The starting design is a nanobody directed against a cysteine-rich VLP domain-containing protein from Clostridium, and it sits on this target with all three of its complementarity-determining regions (CDRs).

Target sequence: MRKVDNCKACSASVNVPQKDIDKALEDLKRIKKIKLADDETYIDRLKICSSCQCLEYNTTCNQCGCIVQIKAKVKDSRCPYPKNSKW

Starting design: EVQLVESGGGLVQPGGSLRLSCAASGFTFSLFPMSWVRQAPGKGLEWVATIGALGRVTDYVDSVKGRFTISRDNAKKSLYLQMNSLRAEDTAVYYCAAWSLKGGPRDLDFLYRGQGTLVTVSS

Co-folded model of the target and the binder:
Amino acid sequence: MRKVDNCKACSASVNVPQKDIDKALEDLKRIKKIKLADDETYIDRLKICSSCQCLEYNTTCNQCGCIVQIKAKVKDSRCPYPKNSKW
Amino acid sequence: EVQLVESGGGLVQPGGSLRLSCAASGFTFSLFPMSWVRQAPGKGLEWVATIGALGRVTDYVDSVKGRFTISRDNAKKSLYLQMNSLRAEDTAVYYCAAWSLKGGPRDLDFLYRGQGTLVTVSS
Repeated sequence: MRKVDNCKACSASVNVPQKDIDKALEDLKRIKKIKLADDETYIDRLKICSSCQCLEYNTTCNQCGCIVQIKAKVKDSRCPYPKNSKW
Repeated sequence: EVQLVESGGGLVQPGGSLRLSCAASGFTFSLFPMSWVRQAPGKGLEWVATIGALGRVTDYVDSVKGRFTISRDNAKKSLYLQMNSLRAEDTAVYYCAAWSLKGGPRDLDFLYRGQGTLVTVSS
């Protein structure tokens, strides 16, 4: 089982501004080695995450510590849910 | 434009301690999980540890659990690895890595990896 809450000081705010997420997504478009998910796949992945009990603060999966709005945009990524990926 | 620069390696006796640092620039550090990976002489790359974007989720390879601690400081864009109770088998070049291409926490396929810092554990 992965440890949660290992860095008390570095989590002064758990809010991840949408503006920062949008900037990271724009940066992804510039990286030739990264294939982006199409809009239907992205929306489907986010829908699954939005109802998942592992999602914290509407942004962060507690299984990998990823920002799901960024992770879900990478075509070849997979959900880290134990035993069976949800997407 | 993305840079990951490791430091803190050196020669240490078994049972000793080292703290590795990684300075990151050129991307929004706080939005991505970060990993340490290592390569021992004559061997392939091995995943060591991963820390989530917010610093709350950690995972370690079994051989280092209880001895190594991964941490990050998002304000300083820095990643750390505290290595205690070092053993000869920990001898390796240690790399800071970002942007797992397949998104698994134990993935070895990263978009960005630094040039590494050498840790030698020897009597």

All structures and effects on binding described here are inferred by computation, and none is observed experimentally. Residues are numbered sequentially along each chain, without an antibody numbering scheme.

In CDR1, binder Leu31, Phe32 and Pro33 cover target Asp20, Cys66, Ile67 and Ile70. In CDR2, binder Ala53 forms a backbone-to-backbone hydrogen bond with target Gly65, Leu54 lies against target Val14, Tyr57 and Thr60, and Arg56 hydrogen-bonds to that tyrosine. In CDR3, binder Trp99 and Leu111 share a hydrophobic patch around target Ile31 and Ile34, while the Gly103 backbone hydrogen-bonds to target Lys71. Each mutant is made from, and compared with, the current lead, initially this design.

## Mutant 1: Gly103Arg

Gly103Arg, in CDR3, is predicted to be harmless, bringing no gain, and is not carried forward. The backbone hydrogen bond to target Lys71 gives way to contact with target Arg78 and a hydrogen bond to the backbone of target Tyr81, apparently an even exchange.

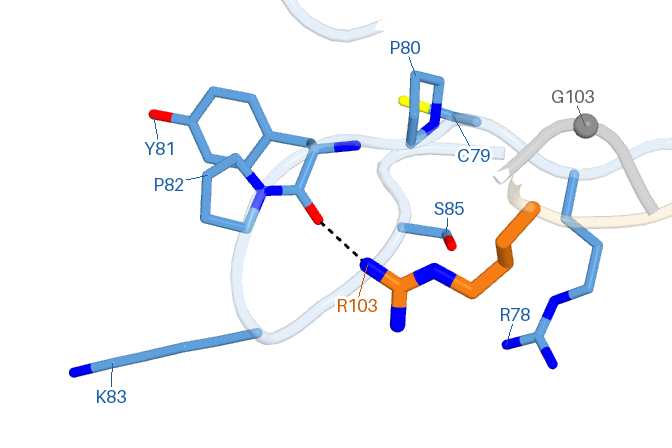
Gly103Arg near target Arg78 and Tyr81, with the old binder laid onto the new pose, the old residue gray, the new orange and target residues blue. In every panel, a dashed line is a polar contact in that particular model; the text goes by what most predictions agree on, which may be fewer bonds.

## Mutant 2: Asp59Tyr

With Asp59Tyr in CDR2, predicted binding is unchanged. The aspartate has no stable partner, whereas tyrosine rests on target Gln63 and hydrogen-bonds to the backbones of target Asn62 and Gln63. Binder Val57 loses target Gly65, which may offset the gain, and the current lead stands.

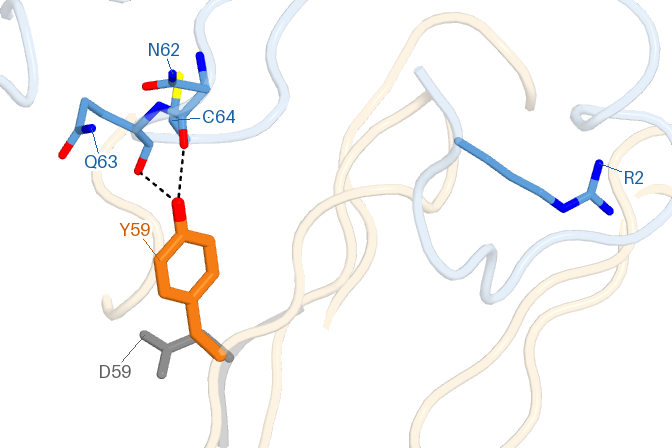
Asp59Tyr beside target Asn62, Gln63 and Cys64.

## Mutant 3: Gly103Asn

Gly103Asn leaves predicted binding about the same and is set aside. Asparagine only grazes target Lys71, without the glycine's backbone hydrogen bond, which suggests that this bond is dispensable here.

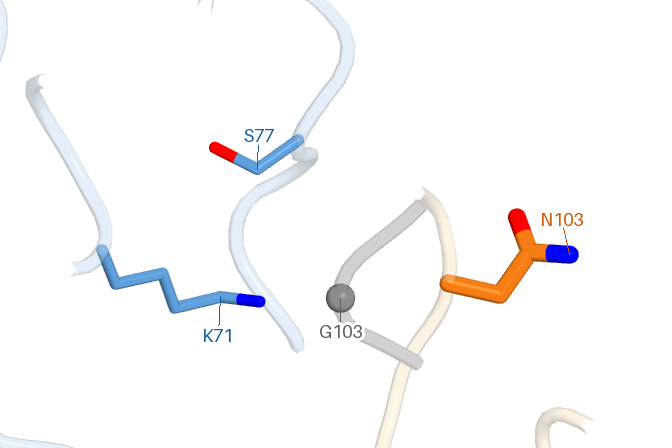
Gly103Asn with target Lys71 and Ser77.

## Mutant 4: Val57Ile

The CDR2 substitution Val57Ile is predicted to be neutral and is not kept. Isoleucine, larger by one carbon, retains contact with target Asn62 but gives up target Gly65, seemingly at little cost.

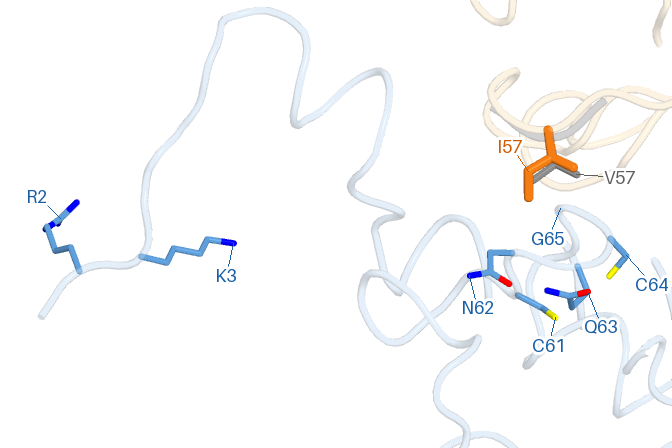
Val57Ile alongside the target loop from Cys61 to Gly65.

## Mutant 5: Leu54Asn and Gly103Asp

Together, Leu54Asn and Gly103Asp make no appreciable difference to predicted binding, and neither is retained. The polar asparagine merely brushes target Val14, Tyr57 and Thr60, where leucine sits closely. Compensation may come from binder Asp103, which contacts target Arg78 and hydrogen-bonds to its backbone, and from binder Leu31, which gains target Val16.

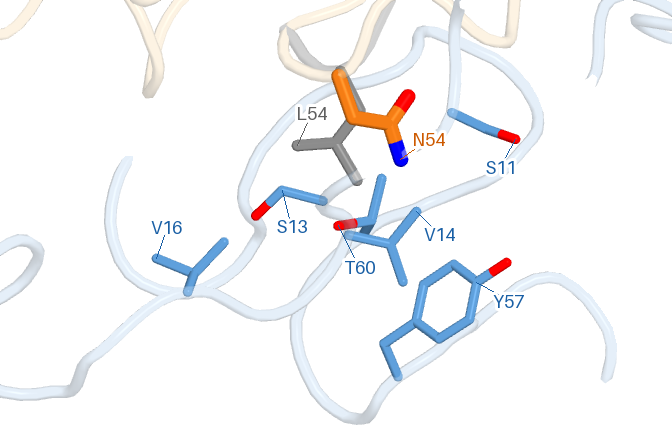
Leu54Asn among target Val14, Tyr57 and Thr60.

## Mutant 6: Leu31Phe and Leu111His

Combining Leu31Phe with Leu111His is predicted to be harmful, so the current lead stays. Phenylalanine adds target Val16, Ile21 and Ala24 to the leucine's contacts, while histidine keeps target Ile31 and Ile34 but loses Lys33. Binder Phe32 comes away from target Ile70, and binder Trp99 from target Leu28 and Ile31, although CDR3 gains backbone hydrogen bonds. The bulky ring may displace its neighbours, or histidine may suit the hydrophobic patch poorly; the two effects cannot be separated.

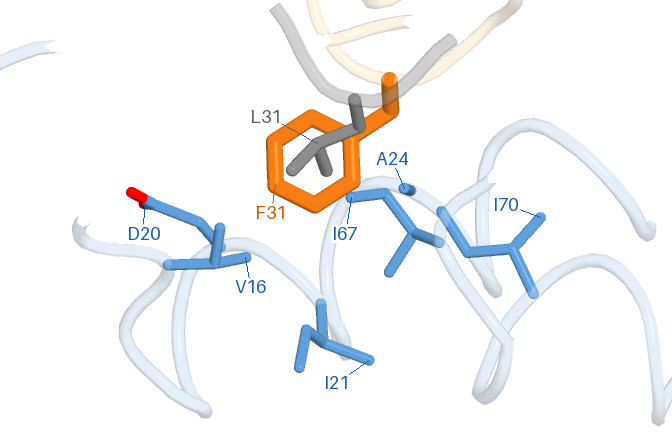
Leu31Phe amid target Val16, Ile21, Ala24 and Ile70.

## Mutant 7: Leu54Arg and Val57Thr

Leu54Arg with Val57Thr leaves predicted binding unchanged, and the pair is dropped. Arginine keeps contact with target Val14 and Thr60, plausibly through its aliphatic stem, and trades target Tyr57 for a hydrogen bond to the backbone of target Ser13. Threonine holds target Asn62 and Gly65 more loosely than valine does.

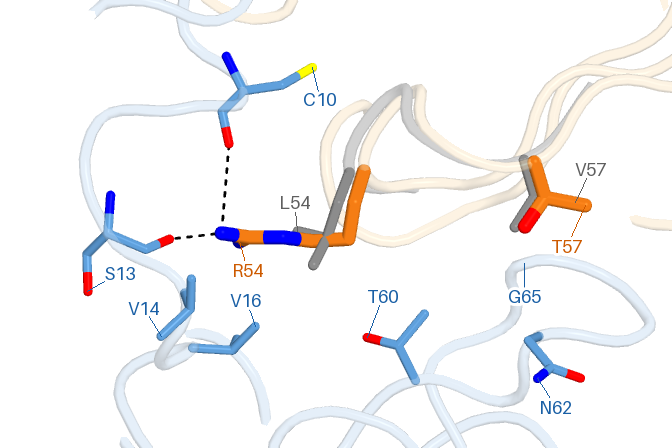
Leu54Arg and Val57Thr with target Ser13, Val14, Thr60 and Asn62.

## Mutant 8: Pro105Val

Pro105Val, in CDR3, is predicted to be harmless but does not displace the current lead. Valine reaches target Cys64, where proline has no lasting contact, yet binder Leu111 loses target Ile34. The two nonpolar contacts may roughly cancel.

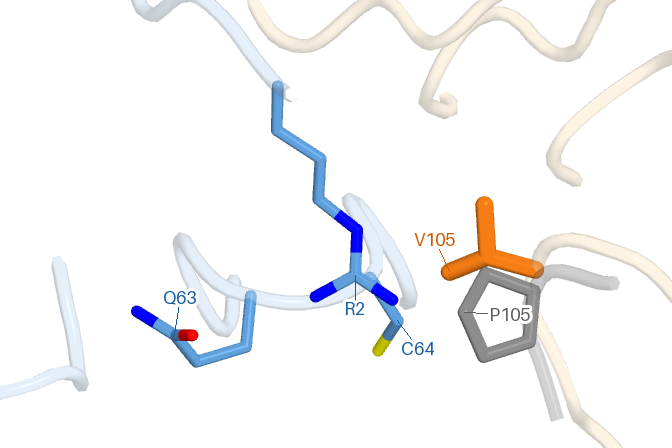
Pro105Val near target Gln63 and Cys64.

## Mutant 9: Gly103Trp

For Gly103Trp, predicted binding is essentially unchanged, and glycine stays. Tryptophan preserves the backbone hydrogen bond to target Lys71 and spreads over target Cys66, Ile70, Lys71, Val74 and Ser77. The contacts do not explain why this larger footprint brings no benefit.

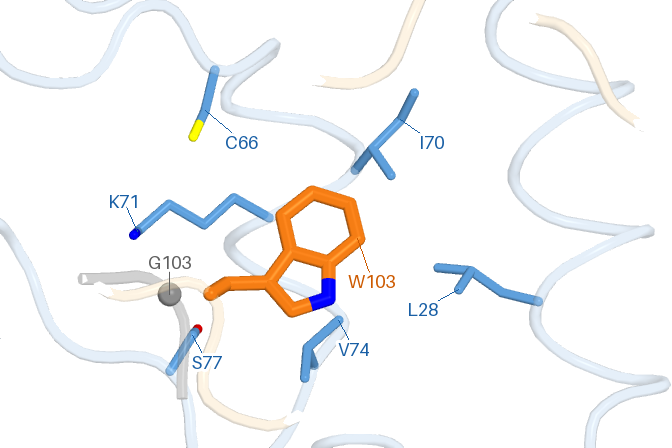
Gly103Trp with target Cys66, Ile70, Lys71 and Val74.

## Mutant 10: Gly52Ala

Gly52Ala has a neutral predicted effect and is not adopted. The added methyl group firms up a marginal contact with target Gly65, but CDR2 changes partners around it. Binder Leu54 loses target Tyr57 and Thr60, and binder Arg56 exchanges its hydrogen bond to target Tyr57 for a backbone bond with target Val4.

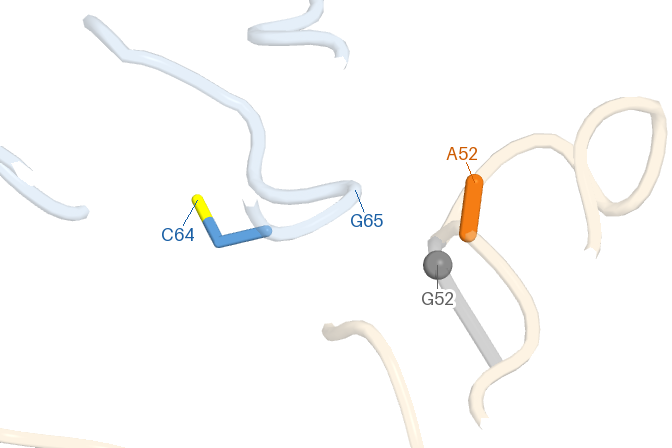
Gly52Ala next to target Cys64 and Gly65.

## Mutant 11: Gly55Glu

Introducing Gly55Glu into CDR2 does not shift predicted binding or replace the current lead. Glycine has no persistent contact, and glutamate only skims target Ser11. Binder Thr28 gains contact with target Ala24 and a backbone hydrogen bond to target Asp27, without evident benefit.

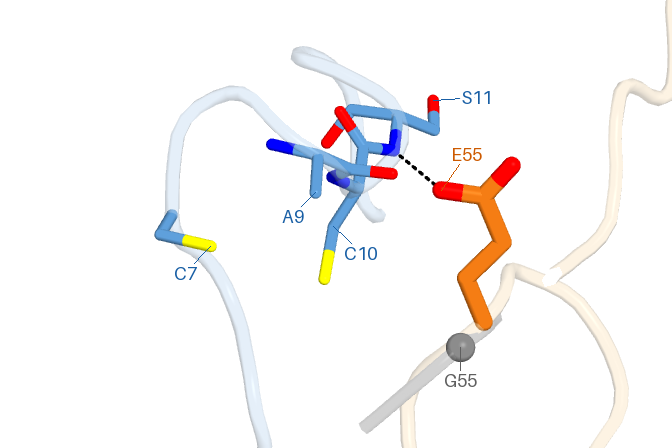
Gly55Glu near target Cys10 and Ser11.

## Mutant 12: Pro33Lys and Asp59Gln

When Pro33Lys and Asp59Gln are combined, predicted binding is reduced, and both are discarded. Lysine meets target Cys66 as proline does, glutamine scarcely reaches target Gln63, and binder Leu31 gains target Ile21 and Ala24, so the contacts offer no clear cause. Losing proline's rigidity or placing a charge against a nonpolar residue could be responsible, but neither substitution is tested alone.

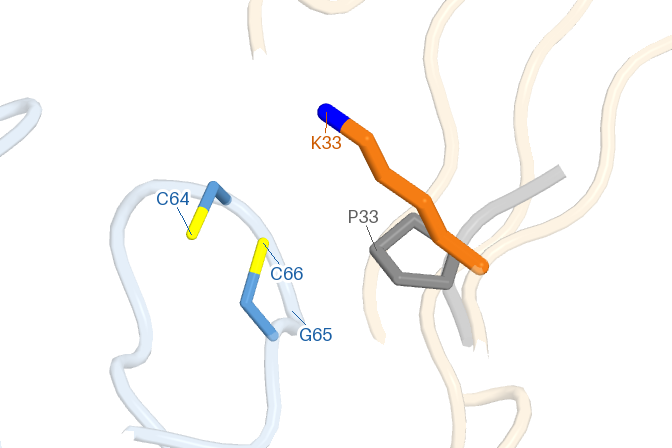
Pro33Lys beside target Cys64, Gly65 and Cys66.

## Mutant 13: Asp59Trp and Gly103Arg

The pair Asp59Trp and Gly103Arg is predicted to be helpful, and this mutant becomes the current lead. Unlike aspartate, tryptophan lies across target Gln63, Cys64 and Gly65, a loop whose backbone may suit a broad, flat ring. Binder Arg103 simply keeps the backbone hydrogen bond to target Lys71. Elsewhere, CDR1 gains target Ile21, Ala24 and Asp27, while binder Val57 releases target Asn62 and Gly65, and binder Trp99 releases target Leu28. Since Gly103Arg alone is neutral, tryptophan is the likelier contributor, although the two may cooperate.

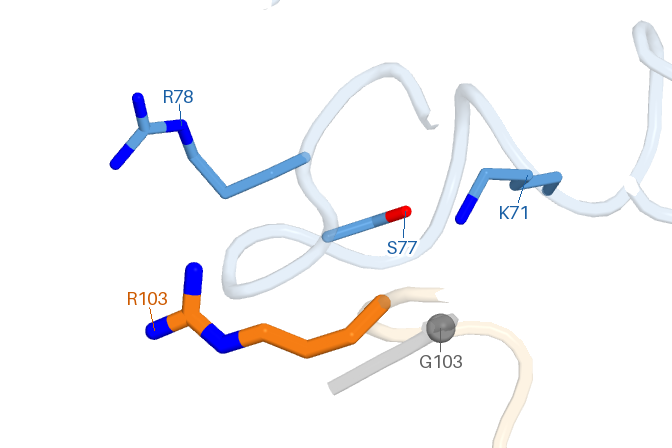
Gly103Arg with target Lys71, Ser77 and Arg78.

## Mutant 14: Leu31Met

With Leu31Met, predicted binding is improved, and the substitution joins the current lead. Methionine keeps target Asp20, Ile21, Ala24 and Ile70 and exchanges target Ile67 for Val16. Its flexible, unbranched chain may fit this largely hydrophobic hollow more comfortably. The gain comes despite the loss of a salt bridge that binder Arg56 makes with target Asp5 in the preceding lead.

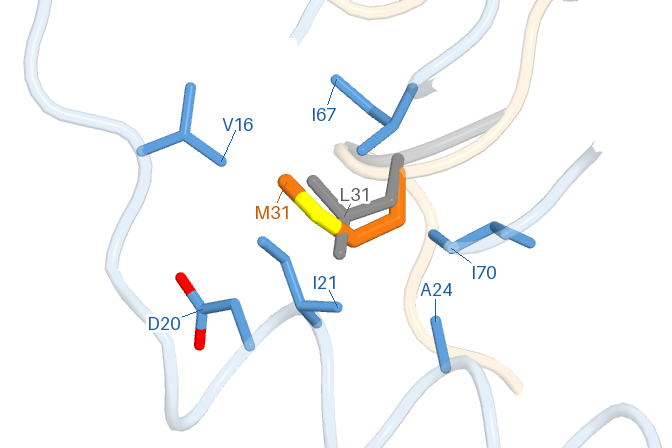
Leu31Met among target Val16, Ile21, Ala24, Ile67 and Ile70.

## Mutant 15: Phe27Asp and Asp109Thr

Phe27Asp with Asp109Thr is predicted to be severely harmful and is rejected. In CDR1, phenylalanine hardly meets target Asp27, and its replacement contacts target Lys23; binder position 109, in CDR3, has no stable contact before or after. Binder Thr28 loses its backbone hydrogen bond to target Asp27, and binder Phe32 loses target Ala24. Phe27 may support CDR1 from within, a role that a charged residue would fill poorly, though Asp109Thr could also contribute.

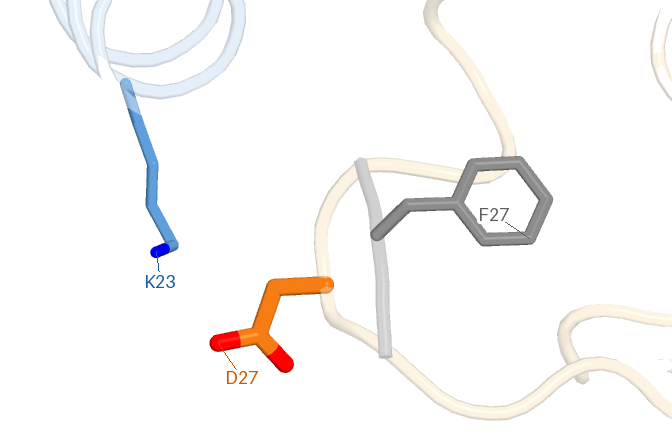
Phe27Asp near target Lys23, with the old binder laid onto the new pose.

## Mutant 16: Trp99Asn

Trp99Asn improves predicted binding and is carried forward. By this stage the tryptophan rests on target Cys64 and Cys66, away from its starting patch, and asparagine makes no sustained contact at all. Binder Leu101, however, gains target Cys66 and Ile70, and binder Arg103 hydrogen-bonds to the backbone of target Asp76. Removing the large ring probably lets the rest of CDR3 settle closer.

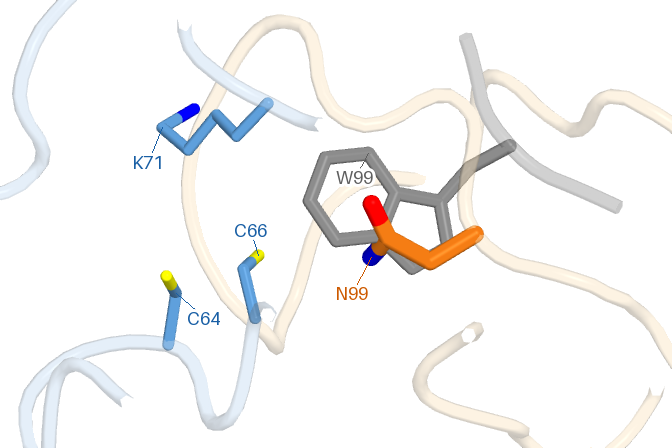
Trp99Asn with target Cys64, Cys66 and Lys71.

## Mutant 17: Met31Leu and Lys102Gly

Pairing the reversion Met31Leu with Lys102Gly reduces predicted binding, so the current lead is retained. Leucine keeps all of methionine's partners and adds target Ile67, and glycine preserves the backbone-to-backbone hydrogen bond with target Arg78. Binder Arg103, though, loses its hold on target Asp76 and Arg78. Glycine may loosen CDR3, and the reversion undoes an earlier predicted gain, so either or both could be responsible.

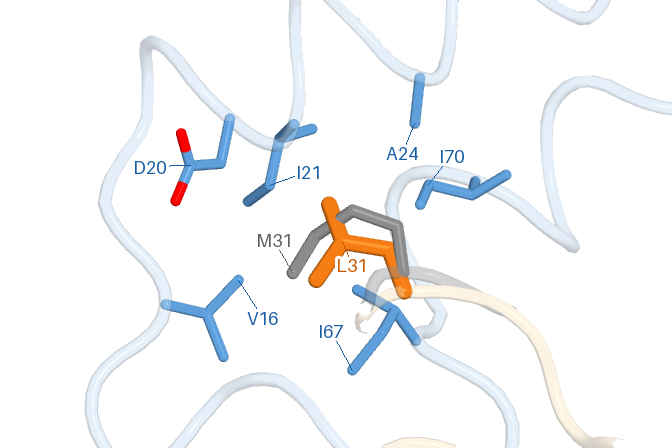
Met31Leu amid target Val16, Ile21, Ile67 and Ile70.

## The final design and what the target favors

The best design overall is mutant 16, which carries Leu31Met, Asp59Trp, Trp99Asn and Gly103Arg. Its predicted binding is greatly improved over the start, and its interface is modelled with confidence.

Final design: EVQLVESGGGLVQPGGSLRLSCAASGFTFSMFPMSWVRQAPGKGLEWVATIGALGRVTWYVDSVKGRFTISRDNAKKSLYLQMNSLRAEDTAVYYCAANSLKRGPRDLDFLYRGQGTLVTVSS

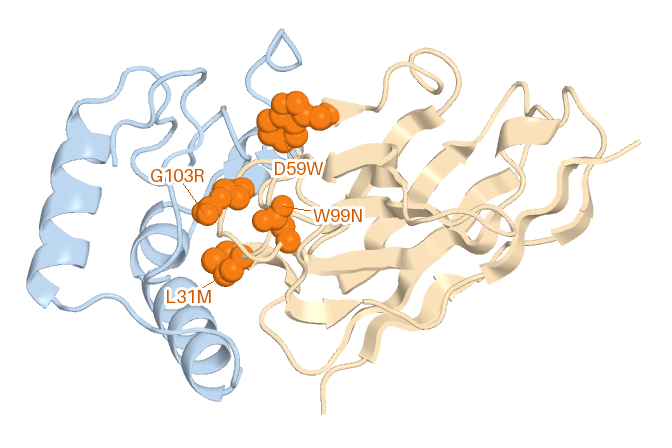
The final complex, with the target pale blue, the binder pale orange and the side chains that differ from the start as orange spheres.

The predictions favor a binder that combines well-fitted hydrophobic side chains with backbone hydrogen bonds. At binder position 31 they prefer flexible methionine among target Val16, Ile21, Ala24 and Ile70. At position 59 they point to tryptophan over target Gln63 to Gly65, at least alongside binder Arg103, whereas tyrosine alone gives no gain. At position 99 they prefer the smaller asparagine to tryptophan, with binder Leu101 covering target Cys66 and Ile70, and binder Lys102 and Arg103 hydrogen-bonding to the target backbone at Arg78 and Asp76. Binder Thr28, Pro33, Ala53, Leu54, Arg56 and Leu111 extend the interface, as does a salt bridge from binder Asp109 to target Lys33.

Binder positions 52, 54, 55, 57 and 105 tolerate the substitutions tried without predicted benefit, as does 103 when changed alone. The changes to avoid are known only as pairs: above all Phe27Asp with Asp109Thr, and also Leu31Phe with Leu111His, Pro33Lys with Asp59Gln, and Met31Leu with Lys102Gly. Extra contact at one residue is not enough, and the predictions appear to favor side chains that also let their neighbours in CDR1 and CDR3 stay seated on the target.